The nanobody covered a patch on a pentapeptide repeat-containing protein from an unclassified Acinetobacter, whose sequence here may represent a single domain. The patch ran from a short strand, through a loop, along one face of a helix and onto a second loop.

Target: MTQNHEIKNRWTGEVLFTCEIPEGMESGMIARHVAEAAIAADANLRDANLRGADLYDADLRDADLYDADLRDADLRGANLRGANLRGAN

Starting nanobody: EVQLVESGGGLVQAGGSLRLSCAASGSISSIVIMGWYRQAPGKQRVVVASISSRGSADYSNSVKGRFTISRDNAKNTVYLQMNSLKPEDTAVYYCWLAKVNKPAYWGQGTQVTVSS

Folding the sequences together gives this model.
């Protein structure tokens, strides 16, 4: 069985990106995979609500995270080379 | 539509190695993740490893350090190198992939059996 996983706008709740991830993925992997998939698809993550996201070791290179909500996110080991974090919390 | 064909399964003694392959064909544009799940008898299908189109790999804790996922973009093929195999690795291994805004796609699975 699969489930849609979404990244939403921090202000409006509008869905910015979705993908299906099969059940059976460990909970600590889900947010990282969804974020990495969004970046690989060139999704616009400006204003993204990533509050509390487990992004440990995530590959976030070149991500557009302008004004994203990253409060309480785990970014240890994440690769942010080239990412736009202007205005992000 | 996408077709996924797994190969490389078989019977191996504990401590041995196998290499699984999964070739994707059909509508293969916009693949964002490829990977492997496995299902042991009587158990739920669970993640083994995944790899992004940009080459970033991730592994379940049960296989870290023993399994390596890789992909060959020219062949649209993902590989799973399985080393130091244990009887608990016995399962049907399923290739899967995700595309932007599409349902996930699955292969039909390949049996891996690790004897003690």

Numbering is sequential along each chain, with no antibody scheme applied. All structures and outcomes came from computer prediction, and none was confirmed by experiment.

At the start, the binder's framework lay against target Pro22 to Met29. CDR1 and CDR2 covered the target helix around His33 and Ala37, with CDR2 reaching on to Asp59 and Arg61, while CDR3 touched both ends of the helix-and-strand region, at Ala41 and Glu20. Each variant was compared with the reference, the best design up to that point.

## Variant 1: R54D

Binder Arg54, in CDR2, formed a salt bridge with target Asp59 and lay against Ala40 and Arg61, hydrogen bonding to the latter's backbone despite their like charges. R54D was a probable impairment. The model could no longer place the binder reliably. Aspartate might have suited target Arg61, but it presumably lacked the reach for the old contacts and was repelled by Asp59. The starting design remained the reference.

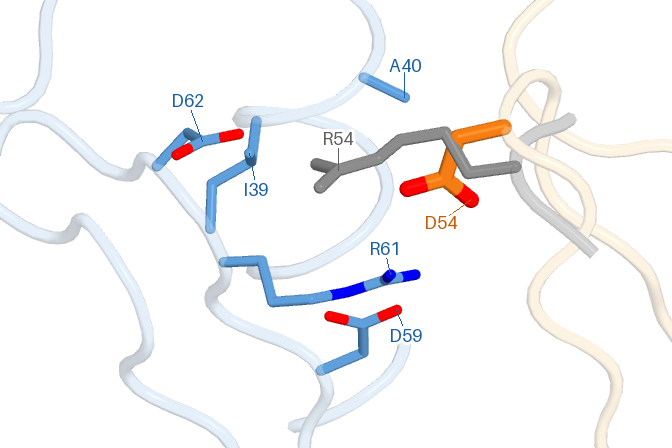
R54D near target Ala40, Asp59 and Arg61, with the old side chain gray, the new one orange and target residues blue. These views use one predicted model apiece and draw its polar contacts as dashes; only those that persist from model to model count as bonds in the text.

## Variant 2: R54E and A104K

Binder Arg54 became glutamate, and CDR3 Ala104, whose backbone hydrogen bonded to target Glu20, became lysine. Here the pair lowered predicted binding and was dropped. No dependable binding mode emerged. A longer acid would still face target Asp59, though the lysine may have shared the blame.

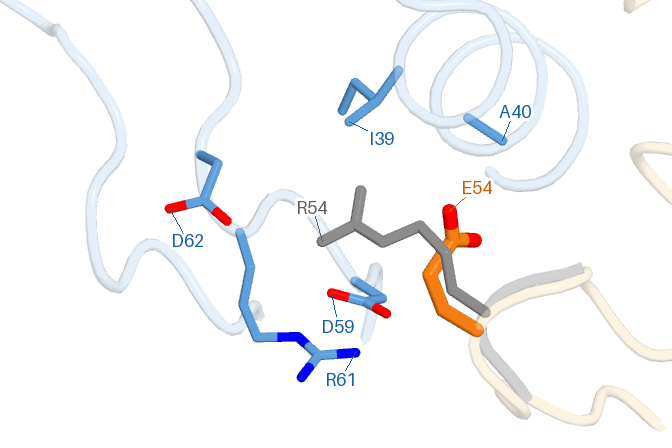
R54E, laid onto the earlier design's pose, near target Ala40, Asp59 and Arg61.

## Variant 3: Y59L and P103K

Binder Tyr59 in CDR2 only grazed target Met29, as Pro103 in CDR3 did target Glu20. As far as predicted binding went, replacing both was detrimental, and neither change was kept. The placement became uncertain. Such marginal contacts do not explain that, although either residue may have supported the binder's own shape.

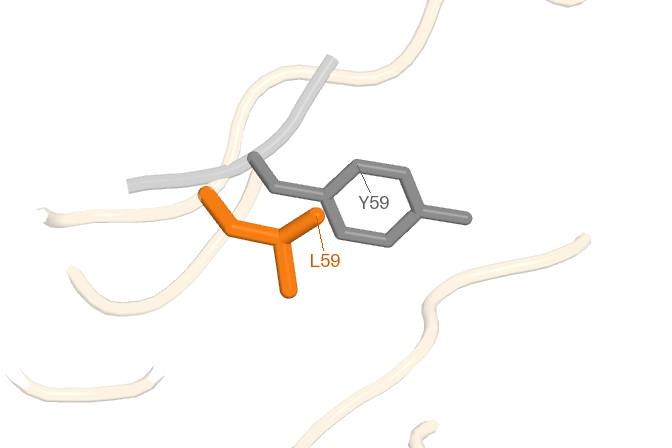
Y59L, with no target residue close enough to be drawn.

## Variant 4: R54Y and S56L

These replacements removed binder Arg54, the partner of target Asp59, and Ser56, which sat at the fringe of target Glu36 and Asp59. The result was a probable loss of binding, so the reference stood. The model found no convincing complex. Tyrosine cannot form the salt bridge, and leucine may have been a poor neighbour for the acids.

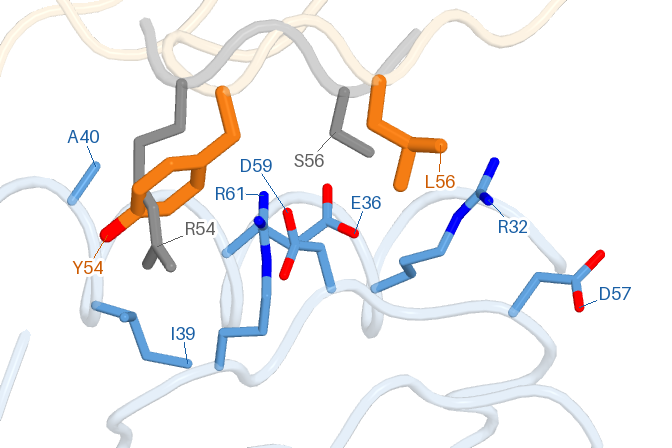
R54Y and S56L among target Arg32, Glu36, Ala40, Asp59 and Arg61.

## Variant 5: P103D

Binder Pro103, in passing contact with target Glu20, was changed alone. Aspartate here reduced computed binding and was discarded. The binder's position was again poorly defined. Proline may have held CDR3 in shape, and an acid beside target Glu20 could have added repulsion.

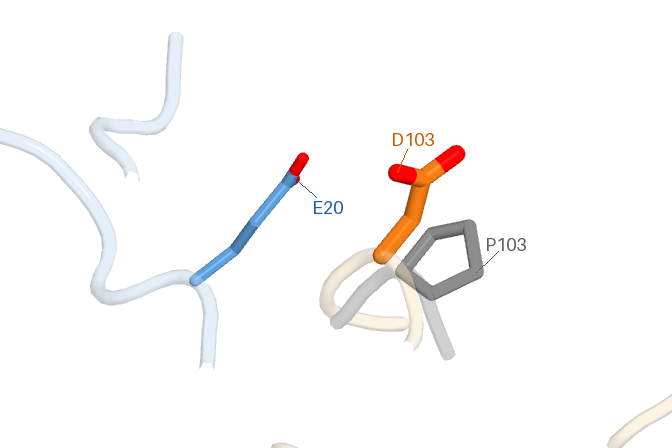
P103D beside target Glu20.

## Variant 6: S53R

Binder Ser53, in CDR2, just brushed target Ala40. For predicted binding, S53R was about neutral and was not carried forward. The arginine rested against Ala40 and hydrogen bonded to its backbone. Those gains perhaps only repaid the cost of ordering a long, flexible side chain.

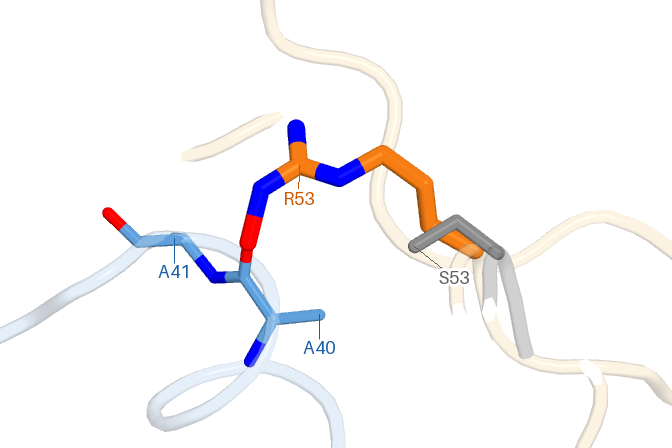
S53R near target Ala40 and Ala41.

## Variant 7: R54L and S56N

Binder Arg54, which spanned target Asp59 and Arg61, became leucine, while Ser56, loosely adjoining Glu36 and Asp59, became asparagine. This was a probable impairment and was set aside. The complex could not be modelled with any assurance. Position 56 stayed polar this time, so the missing arginine was the likelier cause, though the effects were not separated.

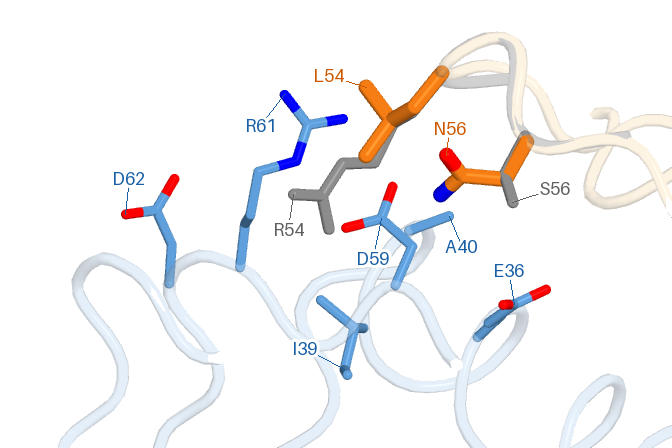
R54L and S56N, laid onto the earlier design's pose, near target Glu36, Ala40, Asp59 and Arg61.

## Variant 8: I33Y and N101G

Binder Ile33, in CDR1, rested on target Ala37, and Asn101, in CDR3, made only faint contact with target Thr18. Together the replacements raised predicted binding greatly, and this became the reference.

Tyr33 lay against target His33 and hydrogen bonded to Glu36, while Gly101 made no consistent contact. Binder Val32 also gained contact with target Ala40, and the backbone of Arg54 bonded to target Arg61. Tyrosine plausibly suited this helix by offering a ring to the histidine and a hydroxyl to the glutamate, but glycine could have helped by relaxing CDR3.

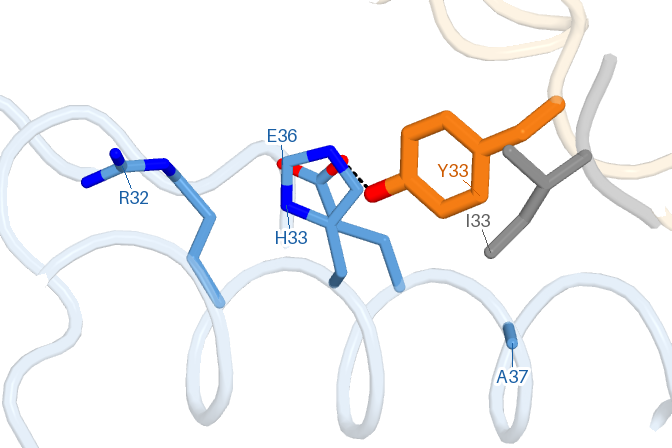
I33Y against target Arg32, His33, Glu36 and Ala37.

## Variant 9: R54L and P103A

In the new reference, binder Arg54 still engaged target Asp59 and Arg61, and Pro103 still skimmed Glu20. Changing both was detrimental to modelled binding, and they were left as before.

This time the contacts could be read. Leu54 touched target Asp59 and kept its own backbone bond to Arg61, but the salt bridge and the side-chain bond to Arg61 were gone. Ala103 remained peripheral. New contacts from binder residues 56 to 58 to target Arg32 apparently could not compensate.

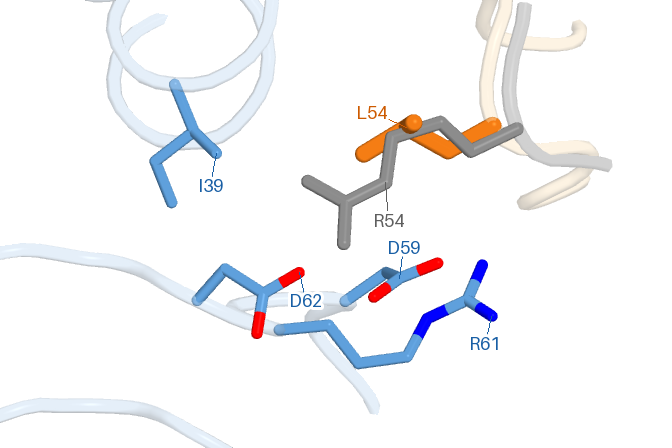
R54L near target Ile39, Asp59 and Arg61.

## Variant 10: S50N and A104K

Binder Ser50, in CDR2, hydrogen bonded to target His33, while Ala104 now only bordered Glu20 and Pro22. The pair was a probable impairment, and a large one, so it was rejected. No stable arrangement was predicted. Either larger side chain might have crowded the interface; A104K had now appeared in two poorer variants, but never alone.

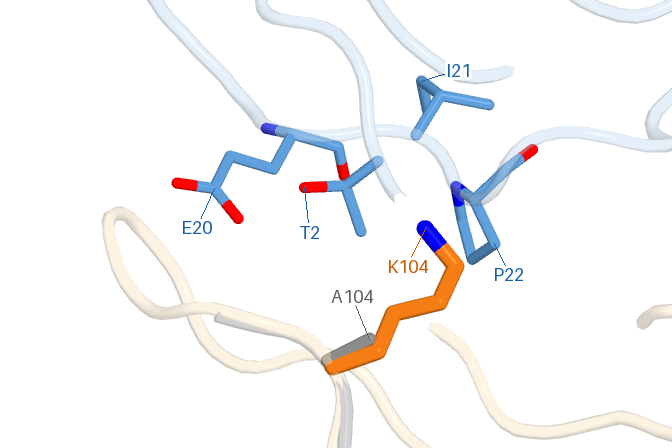
A104K, laid onto the earlier design's pose, near target Glu20, Ile21 and Pro22.

## Variant 11: Y33P

Binder Tyr33 lay on target His33 and hydrogen bonded to Glu36. Proline here cut predicted binding sharply, and tyrosine was retained. The model failed to settle on a complex. Proline offers neither the aromatic ring nor the hydroxyl, and it may also have distorted the backbone of CDR1.

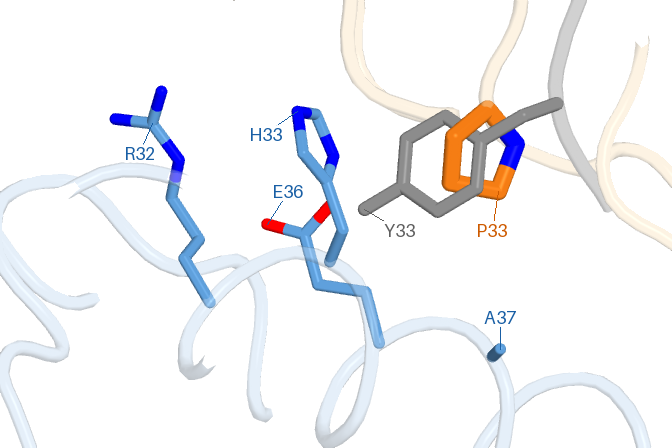
Y33P near target Arg32, His33, Glu36 and Ala37.

## Variant 12: V32W and D58F

Binder Val32, in CDR1, touched target Ala37 and Ala40. Asp58, in CDR2, contacted target Met29 and His33 and formed a salt bridge with Arg32. For predicted binding, the two aromatic replacements were roughly neutral, and the reference was unchanged.

Trp32 touched the same alanines, and Phe58 spread over target Met25, Met29, Arg32 and His33. Binder Ser56 and Ala57 gained hydrogen bonds to target Arg32, but Val47 lost target Met29 and Trp96 lost Met25. The added bulk seemed to trade one set of contacts for another.

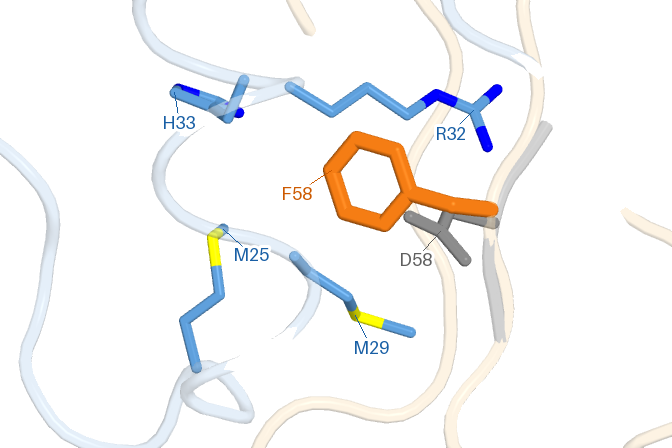
D58F against target Met25, Met29, Arg32 and His33.

## Variant 13: S53L and R54Y

Binder Ser53 lay at the edge of target Ala40, next to Arg54 with its bonds to Asp59 and Arg61. Replacing both was a probable severe setback and was not pursued. The docking became unreliable. Position 53 had tolerated a large residue earlier, which pointed toward the loss of Arg54 without clearing the leucine.

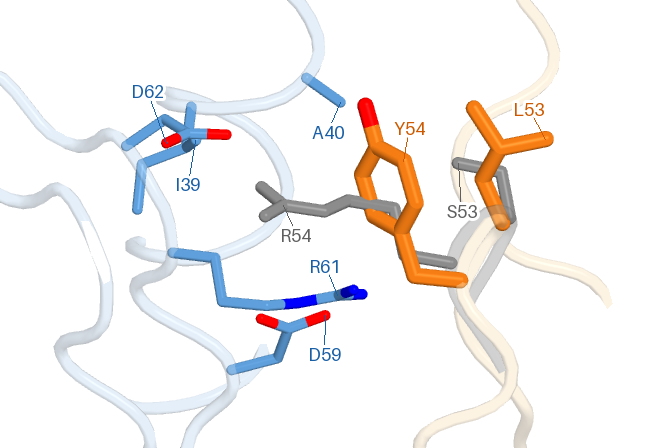
R54Y and S53L, laid onto the earlier design's pose, near target Ala40, Asp59 and Arg61.

## Variant 14: D58L

Binder Asp58, paired with target Arg32 and touching Met29 and His33, was now replaced alone. Here leucine raised predicted binding, giving a new reference.

Leu58 lay against target Arg32 and His33. Binder Ser56 and the backbone of Ala57 hydrogen bonded to Arg32, and Tyr33 gained a bond to the backbone of target His33. Binder Ser50 lost its bond to that histidine, and Trp96 lost target Met25. The salt bridge was evidently dispensable, perhaps because an uncharged residue was easier to bury against the helix. The new bonds to Arg32 were not a full explanation, having also appeared in variants 9 and 12.

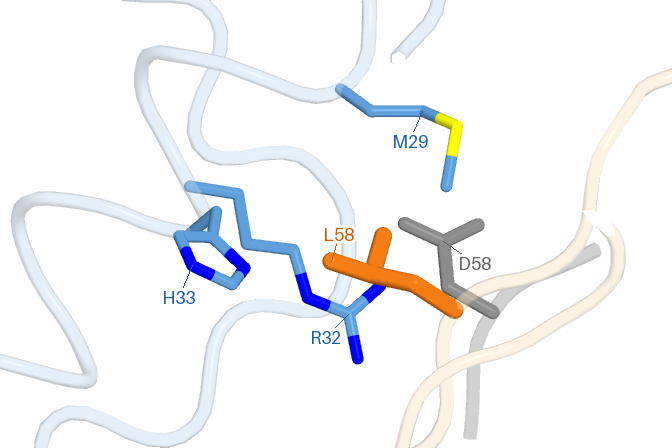
D58L against target Met29, Arg32 and His33.

## Variant 15: S52F and S56V

In CDR2, binder Ser52 scarcely reached target Glu36, whereas Ser56 now hydrogen bonded to both Arg32 and Glu36. The hydrophobic pair was detrimental to computed binding and was abandoned.

Phe52 contacted target Glu36, Ala40 and Asp59, and Val56 touched Asp59, but the Ser56 hydrogen bonds vanished and binder Leu58 lost target His33. Covering charged groups with side chains unable to bond to them was probably a poor exchange.

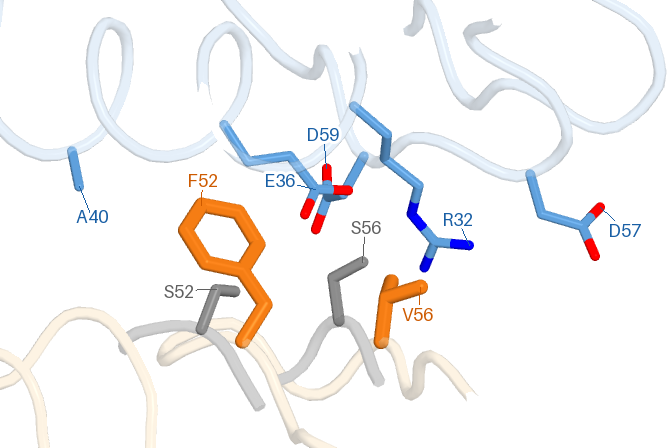
S52F and S56V among target Arg32, Glu36, Ala40 and Asp59.

## Variant 16: Y33L

Binder Tyr33 by now touched target His33 and Ala37 and hydrogen bonded to Glu36 and the His33 backbone. Y33L was a probable impairment, so tyrosine stayed.

Leucine kept the nonpolar contacts but none of the hydrogen bonds. Binder Ser50 regained target His33 and Val32 reached Ala41, while Trp96 lost His33. This single replacement suggested that tyrosine's polar bonding mattered beyond simply filling the space.

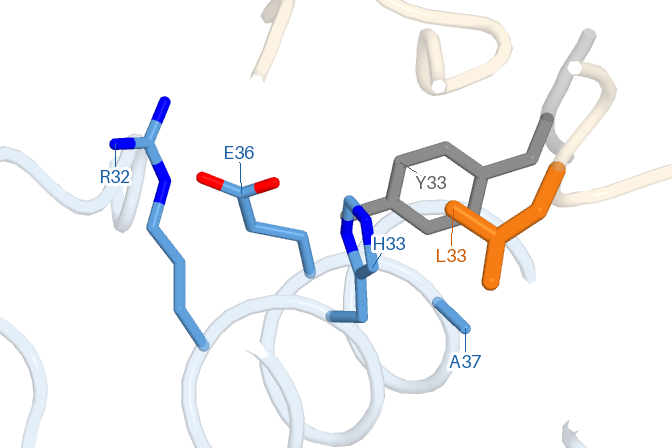
Y33L near target Arg32, His33, Glu36 and Ala37.

## Variant 17: V32L and L58N

Binder Val32 rested on target Ala40, and Leu58 on Arg32 and His33. Here the two replacements increased predicted binding, and the variant became the reference.

Leu32 extended over target Ala40 and Ala41, Asn58 lay against Met29 and Arg32, and binder Ser56 gained contact with target Asp59. Leucine's longer reach plausibly suited the alanines, and asparagine kept position 58 uncharged, but neither replacement could be credited separately.

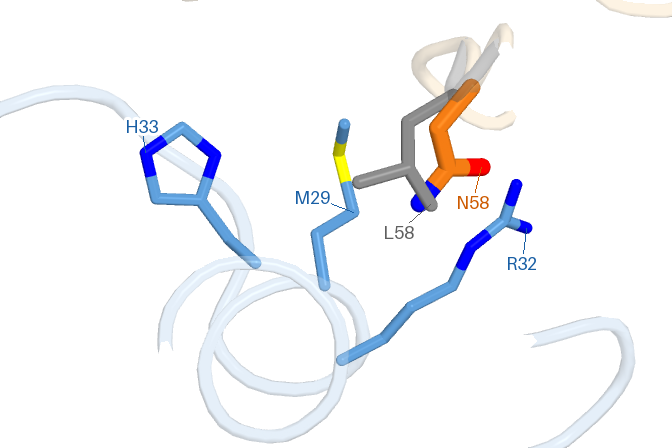
L58N near target Met29, Arg32 and His33.

## The resulting design

Variant 17 was the best overall, carrying V32L, I33Y, D58N and N101G relative to the start. Its predicted binding was far better than that of the starting nanobody, and its interface was modelled with confidence.

Final nanobody: EVQLVESGGGLVQAGGSLRLSCAASGSISSILYMGWYRQAPGKQRVVVASISSRGSANYSNSVKGRFTISRDNAKNTVYLQMNSLKPEDTAVYYCWLAKVGKPAYWGQGTQVTVSS

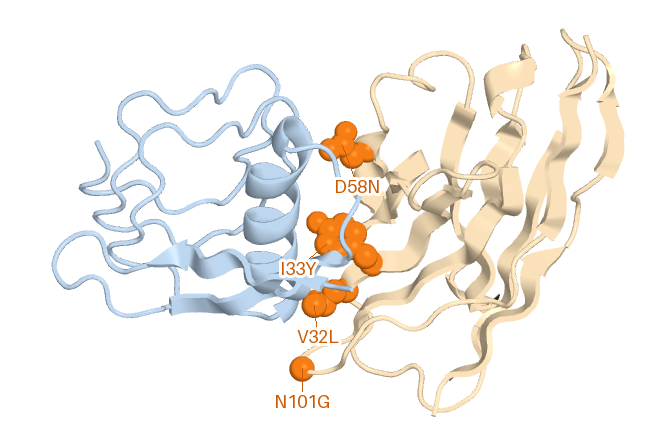
The whole final complex, with the target pale blue, the binder pale orange and side chains that differ from the start as orange spheres.

## What this target wanted

The predictions favored tyrosine at binder position 33, lying on target His33 and Ala37 and hydrogen bonding to Glu36. They also favored arginine at 54, engaging target Asp59 and the Arg61 backbone; every variant without it fared worse. Between these sites, a small polar Ser56 and the Ala57 backbone held target Arg32. The best designs had a medium-sized, uncharged residue at 58, leucine or asparagine, and an aliphatic one at 32, facing the target's alanines.

Binder Tyr37, Val47, Asn61, Trp96 and Trp106 supplied the rest of the interface, mainly around target Pro22 to Met29, though they were never varied. Gly101 was carried along without a separate test.

The predictions argued against an acid at binder position 54 or 103, and against proline or leucine at 33. Evidence from paired replacements also counted against hydrophobic residues at 52 and 56, asparagine at 50 and lysine at 104. Extra bulk at 32 and 58, or arginine at 53, brought no computed advantage.